# Changes to a minibinder against a DUF1569 protein

The target was a DUF1569 domain-containing protein from Planctomycetota.

Target sequence: MPVNTKTCLRRKIEYTSLDELVADAERLVAADAPTTGNWSKGQILDHVASVMEMTIDGFPMNVNWFVRFISRNVMFERFLKNGMPSGFKPSKSVAQKIMPKETDVLPALAHLRTAVERLKQLDHHVDHAFFGDLTADQARAINRRHAELHMSFIAES

Starting binder, 64 residues in three helices: QSELEEEVFEFLQRFSDDDEEEIMEILEEAARFVEKEAKKGRISPEEARVKLRILYAAINRLRR

Predicted starting complex, target first:
């Protein structure tokens, strides 16, 4: 049964570093923490990791210039300051290209560690499919906000 | 142009139905940004008109 991601139980998270994200993921995996949304823990971790890699390597879709214009000039700073909205979901075409694969938790955690190390070492500008030209610091910051959204569906206890 | 307007609407549907107020705020902020850039000469009046038309089409689509 699909869960309404706008109203379901979720954590409030603000990561101050990518190391804090990895530490949170490791703790939640070790505790076998449940999820509250529509994705498994492995899907969440793999999706977060994959989007970090797409930020570095390129996304597998073409985003029209007007969507990029709004995303870069209006939404980017809002997301950095306020976080991504809890009801946020991609369009069907975008979702199919970035949908997490069914992945066991331990391989997904390993993937996240690798993606975080790549993103920490990033030392050049990247061309984000939605947000355009980003500095390395901006790429890290928007990926922290993106991770906060998805990690919020992994409960503590 | 109508294809572009549909893609903008699909993008904005990334917010839930309950986020229409936030979507409206984003669209209005985008319109103000376009007007500001046109006044500064950073985009042409023609480019501004096209962008504003698309923005107002999306705004009108959200109205009841």
């Amino acid at each position: 049964m699909p869960v309404n991601t706008k109203t379901c139980l979720r954590r409030k998270i603000e990561y101050t570093s990518l190391d804090e994200l990895v530490a949170d993921a490791e703790r939640l995996v070790a505790a076998d923490a449940p999820t509250t949304g529509n994705w498994s823990k492995g899907q969440i971790l793999d999706h977060v990791a994959s989007v970090m890699e797409m930020t570095i390597d390129g996304f597998p879709m073409n985003v029209n210039w007007f969507v990029r214009f709004i995303s870069r000039n209006v939404m980017f700073e809002r997301f950095l300051k306020n976080g991504m909205p809890s009801g946020f979901k991609p369009s069907k075409s975008v979702a199919q290209k970035i949908m997490p694969k069914e992945t066991d938790v331990l391989p997904a955690l390993a993937h996240l560690r690798t993606a975080v190390e790549r993103l920490k070492q990033l030392d050049h500008h990247v061309d984000h499919a939605f947000f355009g030209d980003l500095t390395a610091d901006q790429a890290r910051a928007i990926n922290r906000r993106h991770a906060e959204l998805h990690m919020s569906f992994i409960a503590e206890s | 142009q109508s294809e572009l307007e549909e893609e903008v609407f699909e993008f904005l549907q990334r917010f839930s139905d309950d986020d229409e107020e936030e979507i409206m705020e984003i669209l209005e902020e985008a319109a103000r940004f376009v007007e500001k850039e046109a006044k500064k000469g950073r985009i042409s009046p023609e480019e501004a008109r096209v962008k504003l038309r698309i923005l107002y089409a999306a705004i009108n689509r959200l109205r009841r």

The site on the target combined a largely hydrophobic helical stretch, from W65 to F79, with loops bearing K6, N64 and P85 through S91. All structures and binding outcomes here were predicted computationally, and none was measured. Each mutant was compared with the parent sequence, meaning the best design up to that point. Changes always refer to the binder.

## E10S, S16D and K51W

K51W replaced a helix 3 lysine lying against target W65 and F69. S16D altered a loop serine that grazed target G87, and E10S a glutamate with no steady partner. The mutant ranked worse and was dropped.

The model could not place it reliably. Tryptophan may have crowded the target's aromatic rings, but the other changes could also have been responsible.

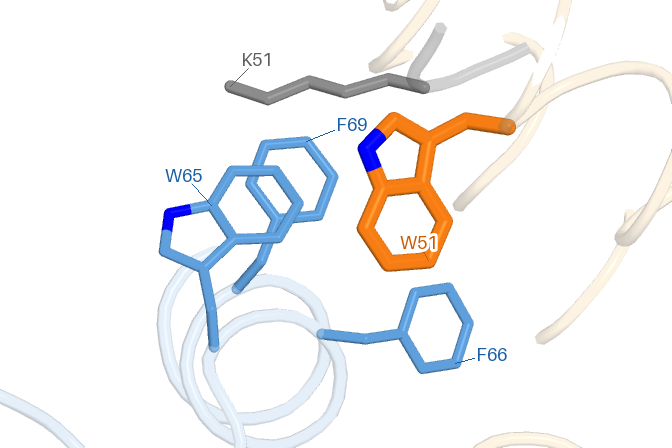
K51W beside target W65, F66 and F69, with the old side chain gray, the new one orange and target residues blue. Here and below, any dashes link polar atoms that lie close in one sampled model; the text goes by what most predictions agree on, which may be fewer bonds.

## E7A and E22Y

E7A shortened a helix 1 side chain that hydrogen-bonded to target N64, while E22Y replaced a helix 2 residue at the fringe of target R78 and P85. This pair underperformed in silico.

No dependable complex emerged. Alanine may have been too short to maintain contact with N64, although its effect was not separated from the tyrosine's.

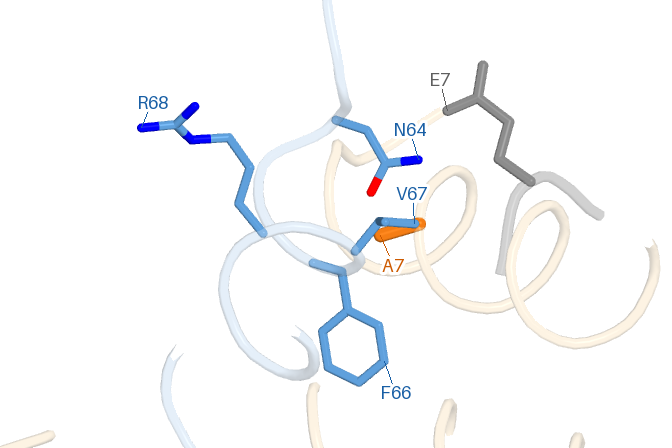
E7A, laid onto the parent's pose, near target N64, F66, V67 and R68.

## R14M, D17G and K51R

Binder R14 rested on target F88 and P90, loop residue D17 had no consistent contact, and K51 lay on target W65 and F69. With R14M, D17G and K51R, the modelled interface improved, and this mutant became the parent sequence.

M14 kept the old contacts, including a backbone hydrogen bond to target K89, and added V94. R51 also reached target F66, while G17 brushed target G87 and K89. Methionine plausibly suited the nonpolar patch, and glycine may have eased the turn, but no change was tested alone.

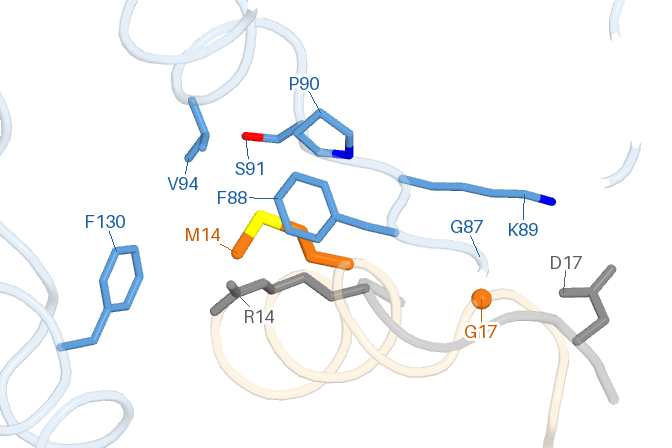
R14M and D17G near target G87, F88, K89, P90 and V94.

## D19Q and R51Y

D19Q neutralized a loop aspartate salt-bridged to target K6, and R51Y replaced the arginine spanning target W65, F66 and F69. By the model, the mutant was far less likely to bind.

Its placement was uncertain. Losing the charge pair may have hurt, as may exchanging a flexible side chain for a rigid ring.

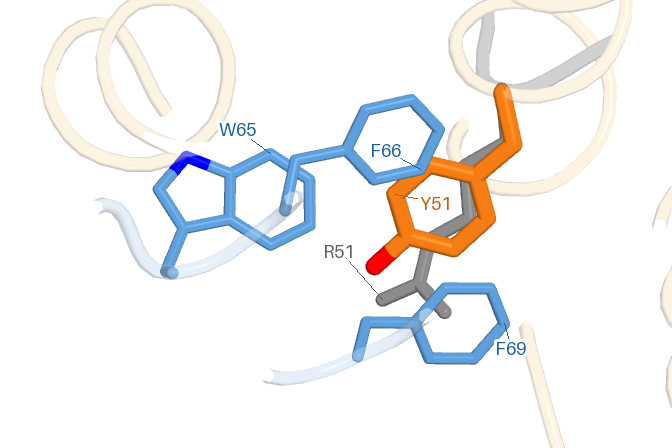
R51Y, superimposed on the parent's pose, beside target W65, F66 and F69.

## D18Y and I54V

D18Y replaced a loop aspartate paired with target K89, and I54V trimmed a helix 3 residue touching target F66. The mutant ranked far better, and both changes were carried forward.

Y18 lay against target P85, G87 and F88, and V54 touched target W65 as well as F66. Binder E10 gained hydrogen bonds to target N64 and S91, though V8 and F11 lost some packing. A ring covering the target loop probably offered more than an exposed salt bridge, but the valine may have contributed too.

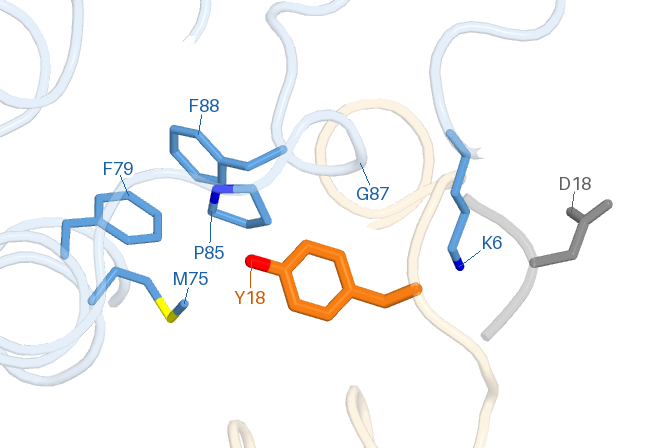
D18Y, with the old binder laid onto the new pose, near target M75, P85, G87 and F88.

## E7D, F15K and E29Q

Binder E7 contacted target N64 and W65, F15 sat on target M75 and F88, and E29 touched target V74 while pairing with R78. After E7D, F15K and E29Q, the modelled interface deteriorated sharply.

No binding arrangement was predicted with confidence. Putting lysine into a hydrophobic patch and neutralizing the partner of R78 were both plausible costs.

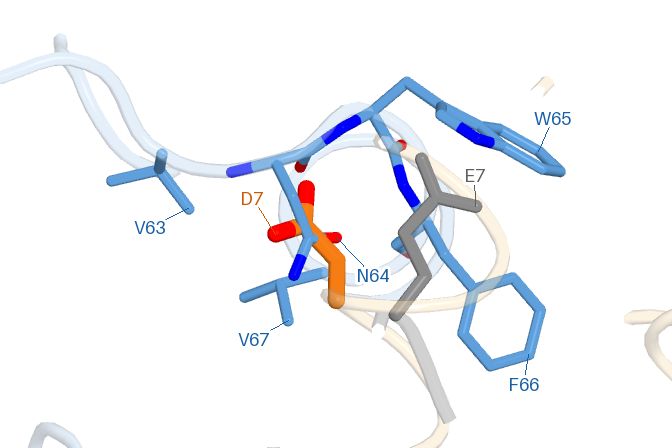
E7D, overlaid on the parent's pose, near target N64, W65 and F66.

## E7D, Y18M and I26L

E7D again shortened the glutamate beside target N64 and W65. Y18M removed the ring on target P85, G87 and F88, and I26L reshaped a helix 2 contact with target M75. The mutant ranked far worse.

D7 kept only its hydrogen bond to W65, M18 touched only G87, and L26 shifted to target R78. Thinner packing at all three positions was the likely cause.

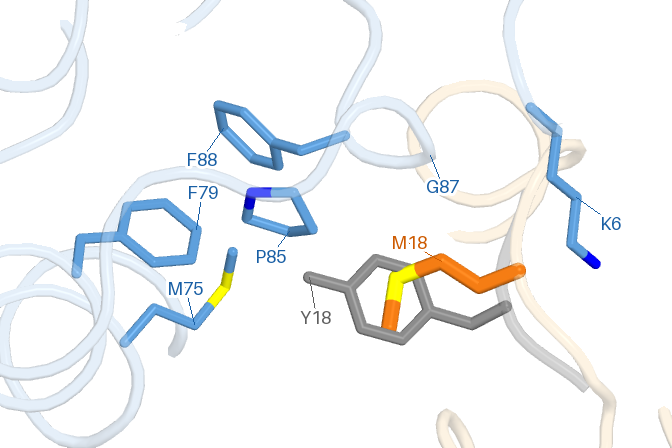
Y18M near target M75, P85, G87 and F88.

## M14D, A30G and R51K

M14D put a charge where methionine met target V67, F88 and F130. A30G removed a methyl group skimming target F69, I70 and V74, and R51K restored lysine over target W65 and F69. The combination underperformed in silico.

D14 formed hydrogen bonds with target S91 but lost F88 and F130, while the other two positions kept their partners. The polar contacts apparently did not repay the lost hydrophobic burial, and glycine may have loosened helix 2.

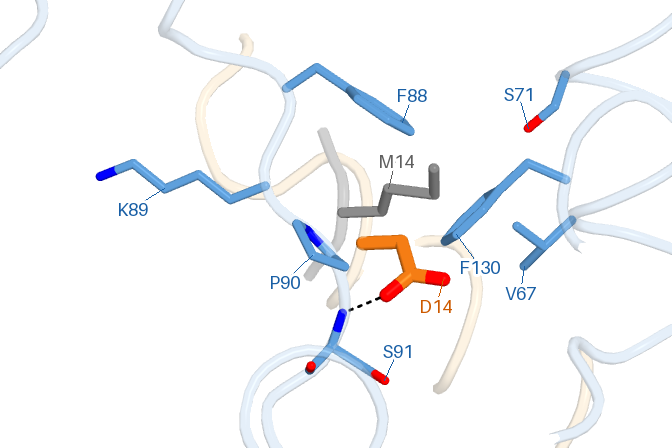
M14D among target V67, F88, P90, S91 and F130.

## E7D and I26V

E7D and I26V each removed one carbon, from residues touching target N64 and W65 and target M75, respectively. The model judged this mutant less likely to bind.

V26 still met M75, and D7 still hydrogen-bonded to W65, but the packing at position 7 disappeared. That suggested a need for length there, without clearing the valine.

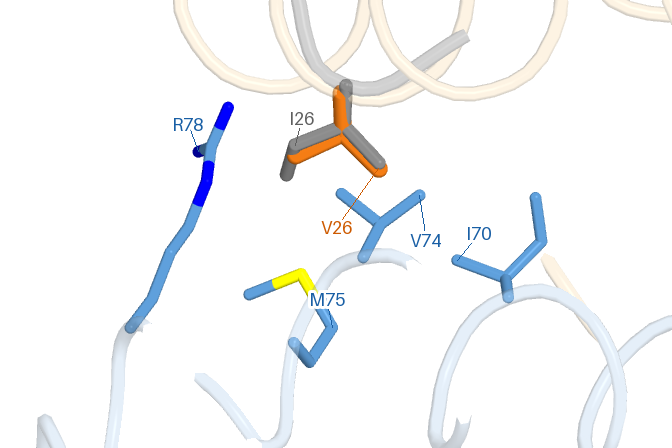
I26V facing target I70, V74, M75 and R78.

## E10L and F15I

E10L replaced the glutamate hydrogen-bonded to target N64 and S91, and F15I the ring on target M75 and F88. The modelled interface deteriorated greatly.

L10 only grazed N64, and I15 kept F88 without reaching M75. Binder M14 also lost target F130. These losses seemingly outweighed a new salt bridge from binder E22 to target K6.

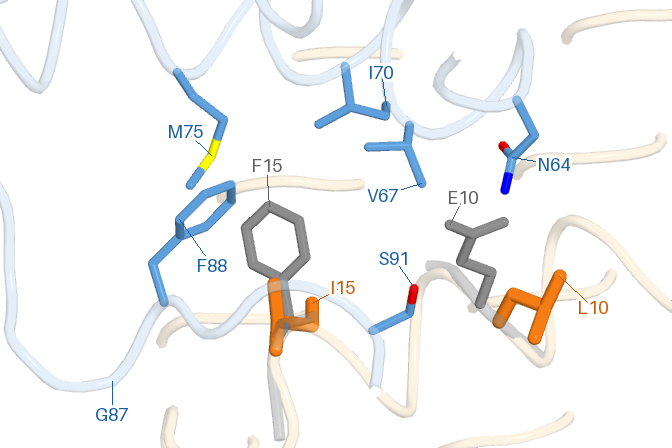
E10L and F15I near target N64, M75, F88 and S91.

## L4R, Y18N and E29R

Binder L4 had no steady partner by this stage, Y18 covered target P85, G87 and F88, and E29 formed a salt bridge with target R78. The mutant carrying L4R, Y18N and E29R ranked far below the parent sequence.

R4 remained unengaged, N18 merely brushed target K6, and R29 brought a positive charge close to R78. Lost loop packing and charge repulsion probably both counted.

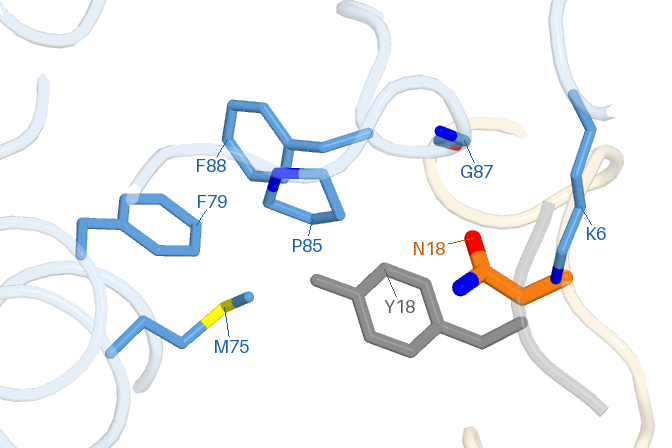
Y18N near target K6, P85, G87 and F88.

## E7K, D19S and L55I

E7K reversed the charge beside target N64 and W65. D19S replaced a residue now only skimming target K6, and L55I altered a helix 3 contact with target F66. This mutant outperformed the parent sequence in silico and took its place.

K7 lay along N64, W65 and F66, without the former hydrogen bond to W65. I55 kept F66, and S19 had no steady contact. Binder I26 gained target V74, and binder V50 gained target W65. Reach seemed to matter more than negative charge at position 7, although the credit could not be divided.

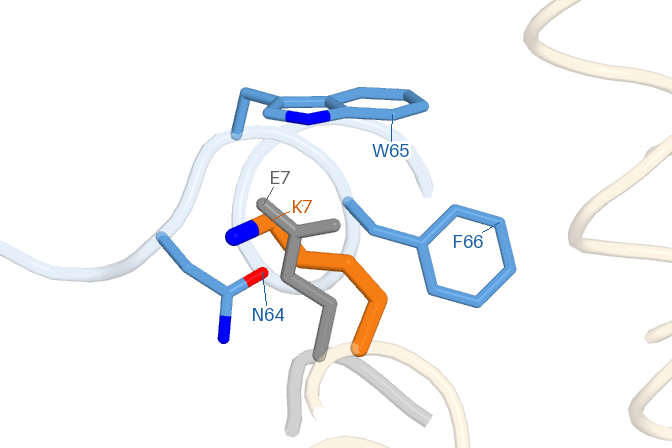
E7K beside target N64, W65 and F66.

## E10Q, S16N and G17F

E10Q altered a hydrogen-bond partner of target N64, and S16N a residue grazing target K89. G17F replaced the glycine whose backbone now hydrogen-bonded to target K6 and G87. The result ranked worse.

Q10 kept its hydrogen bond, and N16 stayed peripheral. F17 settled on target P85, G87 and F88, but the backbone bonds vanished and binder Y18 lost P85 and F88. The neighboring rings appeared to compete for one surface.

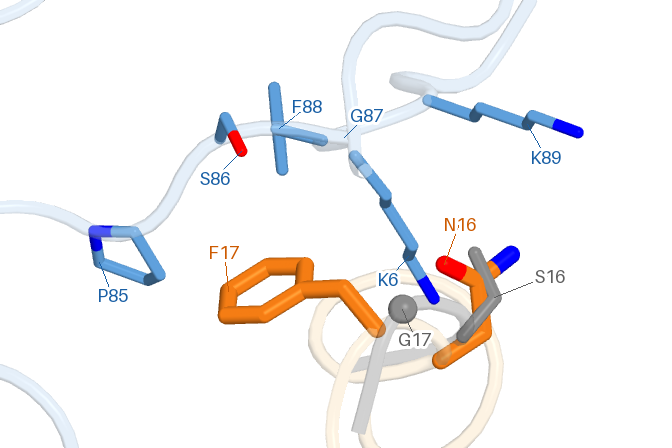
G17F and S16N near target K6, P85, G87, F88 and K89.

## F11Y, S16F and Y18S

Binder F11 pressed against target F66 and I70, S16 lightly touched target K89, and Y18 covered target M75, P85 and F88. F11Y, S16F and Y18S made binding far less likely, by the model.

No trustworthy pose was found. Removing the ring at position 18 was a plausible cause, consistent with the methionine and asparagine mutants.

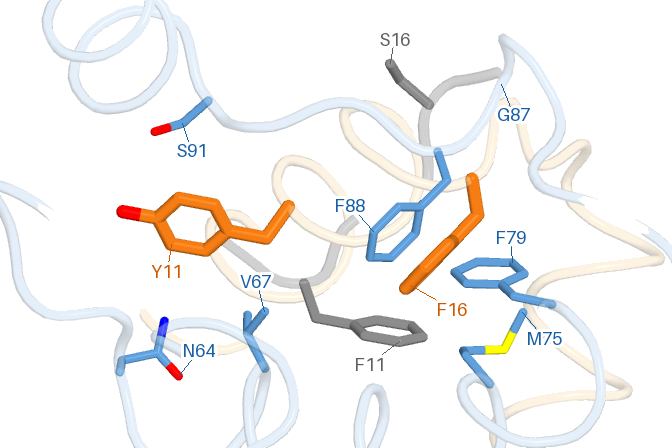
S16F and F11Y, laid onto the parent's pose, near target V67, M75, G87 and F88.

## F11V, G17D and E25D

F11V shrank the residue on target F66 and I70, G17D replaced the glycine bonded to target K6 and G87, and E25D shortened a glutamate grazing target R78. The modelled interface deteriorated.

D17 and D25 formed salt bridges with target K89 and R78, respectively. However, the backbone bonds at position 17 disappeared, V11 traded I70 for V67, and binder M14 lost target P90 and F130. Surface charge pairs seemed a poor exchange for that close fit.

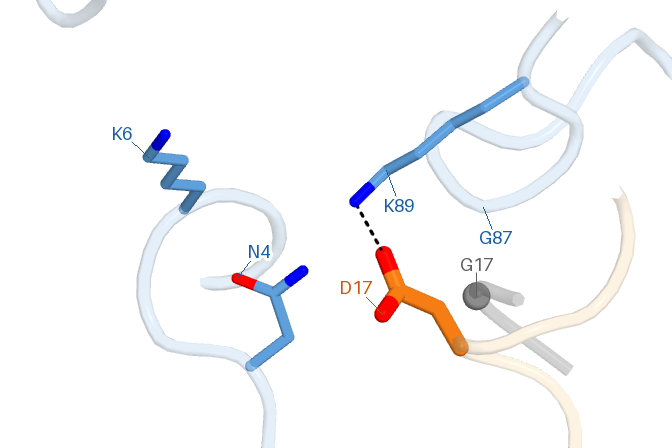
G17D near target N4, K6, G87 and K89.

## S16E, L27A and A30V

S16E, L27A and A30V all altered marginal contacts: S16 with target K89, L27 with target F66, and A30 with target F69, I70 and V74. The mutant underperformed by a wide margin in silico.

E16 paired with K89, V30 pressed on I70 and V74, and A27 lost touch. Meanwhile, binder I26 lost V74, and binder M14 exchanged target P90 and F130 for I70. These mixed shifts did not readily explain so large a drop, and the binder's own packing may have suffered.

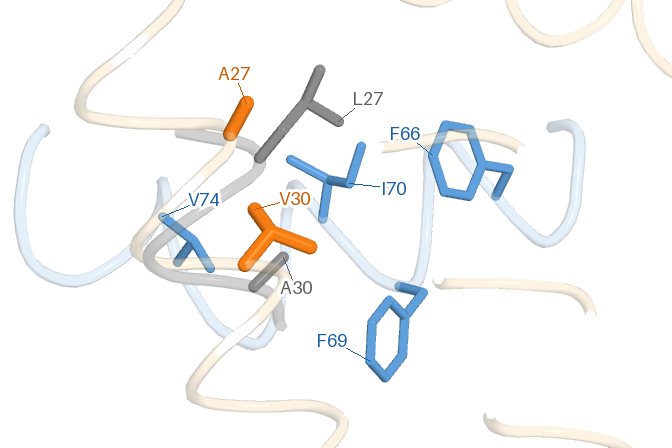
A30V and L27A facing target F66, F69, I70 and V74.

## F11Y, E25K and R51Y

F11Y added a hydroxyl to the ring on target F66 and I70. E25K reversed a charge near target R78, and R51Y replaced the arginine on target W65 and F69. The mutant ranked far worse.

Y11 kept its partners and K25 stayed marginal, but Y51 exchanged F69 for F66. Binder K7 lost target N64 and F66, and binder F15 lost I70, suggesting that one or both tyrosines disturbed nearby packing.

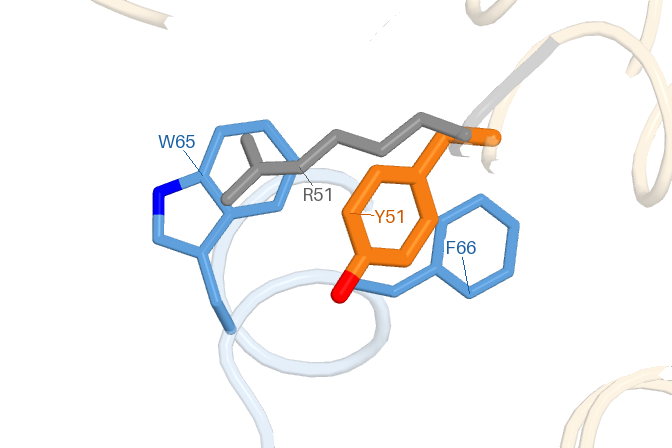
R51Y, with the old binder laid onto the new pose, beside target W65 and F66.

## Y18R, F33E and R51N

Binder Y18 covered target M75, P85 and F88, F33 rested on target F69 and N73, and R51 spanned target W65 and F69. With Y18R, F33E and R51N, predicted binding became much less likely.

The model settled on no reliable complex. Replacing two rings with charged groups while shortening position 51 probably stripped packing from both ends of the site.

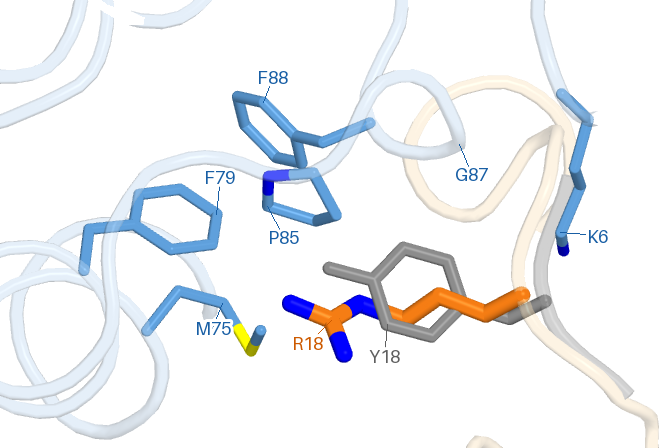
Y18R, superimposed on the parent's pose, near target K6, M75, P85 and F88.

## F15R and E25D

F15R replaced the ring nestled among target I70, M75 and F88, and E25D shortened the residue skimming target R78. The modelled interface deteriorated severely.

D25 again paired with R78, but R15 found no steady partner, and binder K7, M14 and Y18 each lost packing. Removal of the phenylalanine was the likelier cause, in line with the lysine and isoleucine mutants at that position.

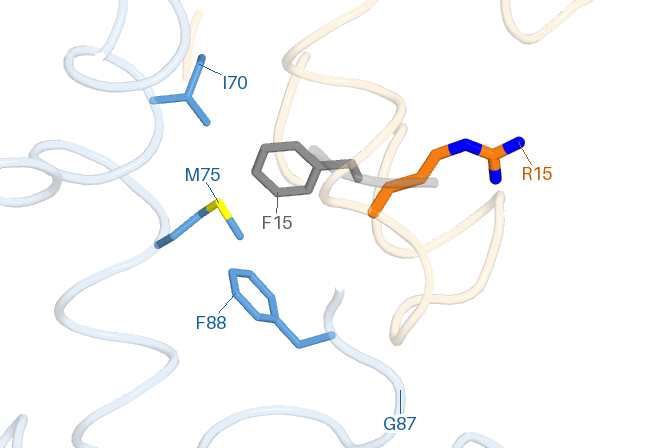
F15R near target I70, M75, G87 and F88.

## The final design and the target's preferences

The best design came from the E7K, D19S and L55I mutant, which also inherited R14M, D17G, D18Y, K51R and I54V. It ranked far better than the start, and its interface was predicted with confidence.

Final sequence: QSELEEKVFEFLQMFSGYSEEEIMEILEEAARFVEKEAKKGRISPEEARVRLRVIYAAINRLRR

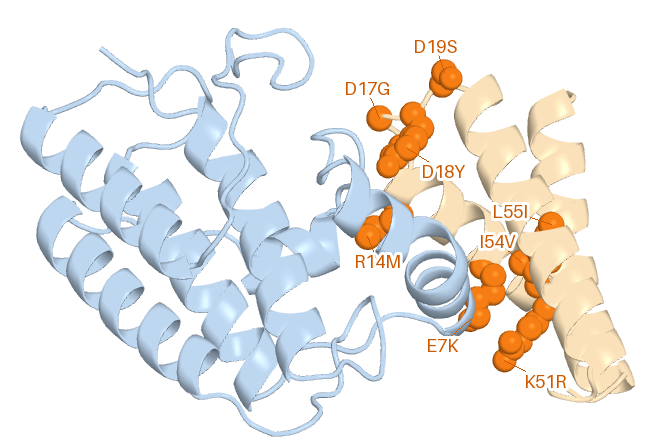
The final complex, with the target pale blue, the binder pale orange and side chains that differ from the start as orange spheres.

Because changes always came in groups, the preferences at individual positions remained inferences. The predictions favored hydrophobic coverage around target M75 and F88, supplied by binder M14, F15 and Y18. Every mutant that removed the ring at 15 or 18 ranked far worse. Glycine suited position 17, where the backbone hydrogen-bonded to the target's loops.

Around target W65, F66 and F69, the predictions favored long, flexible side chains at binder positions 7 and 51, namely lysine and arginine. Binder F11 and F33 supplied rings, and V34, V50, V54 and I55 added aliphatic packing. Binder I26 covered target V74 and M75, E10 hydrogen-bonded to target N64, and an acidic residue at 29 complemented target R78.

The predictions disfavored short side chains at binder position 7, aromatic ones at 17 or 51, charges at 14, 15 or 18, and a positive charge at 29. New salt bridges generally did not compensate for lost hydrophobic packing.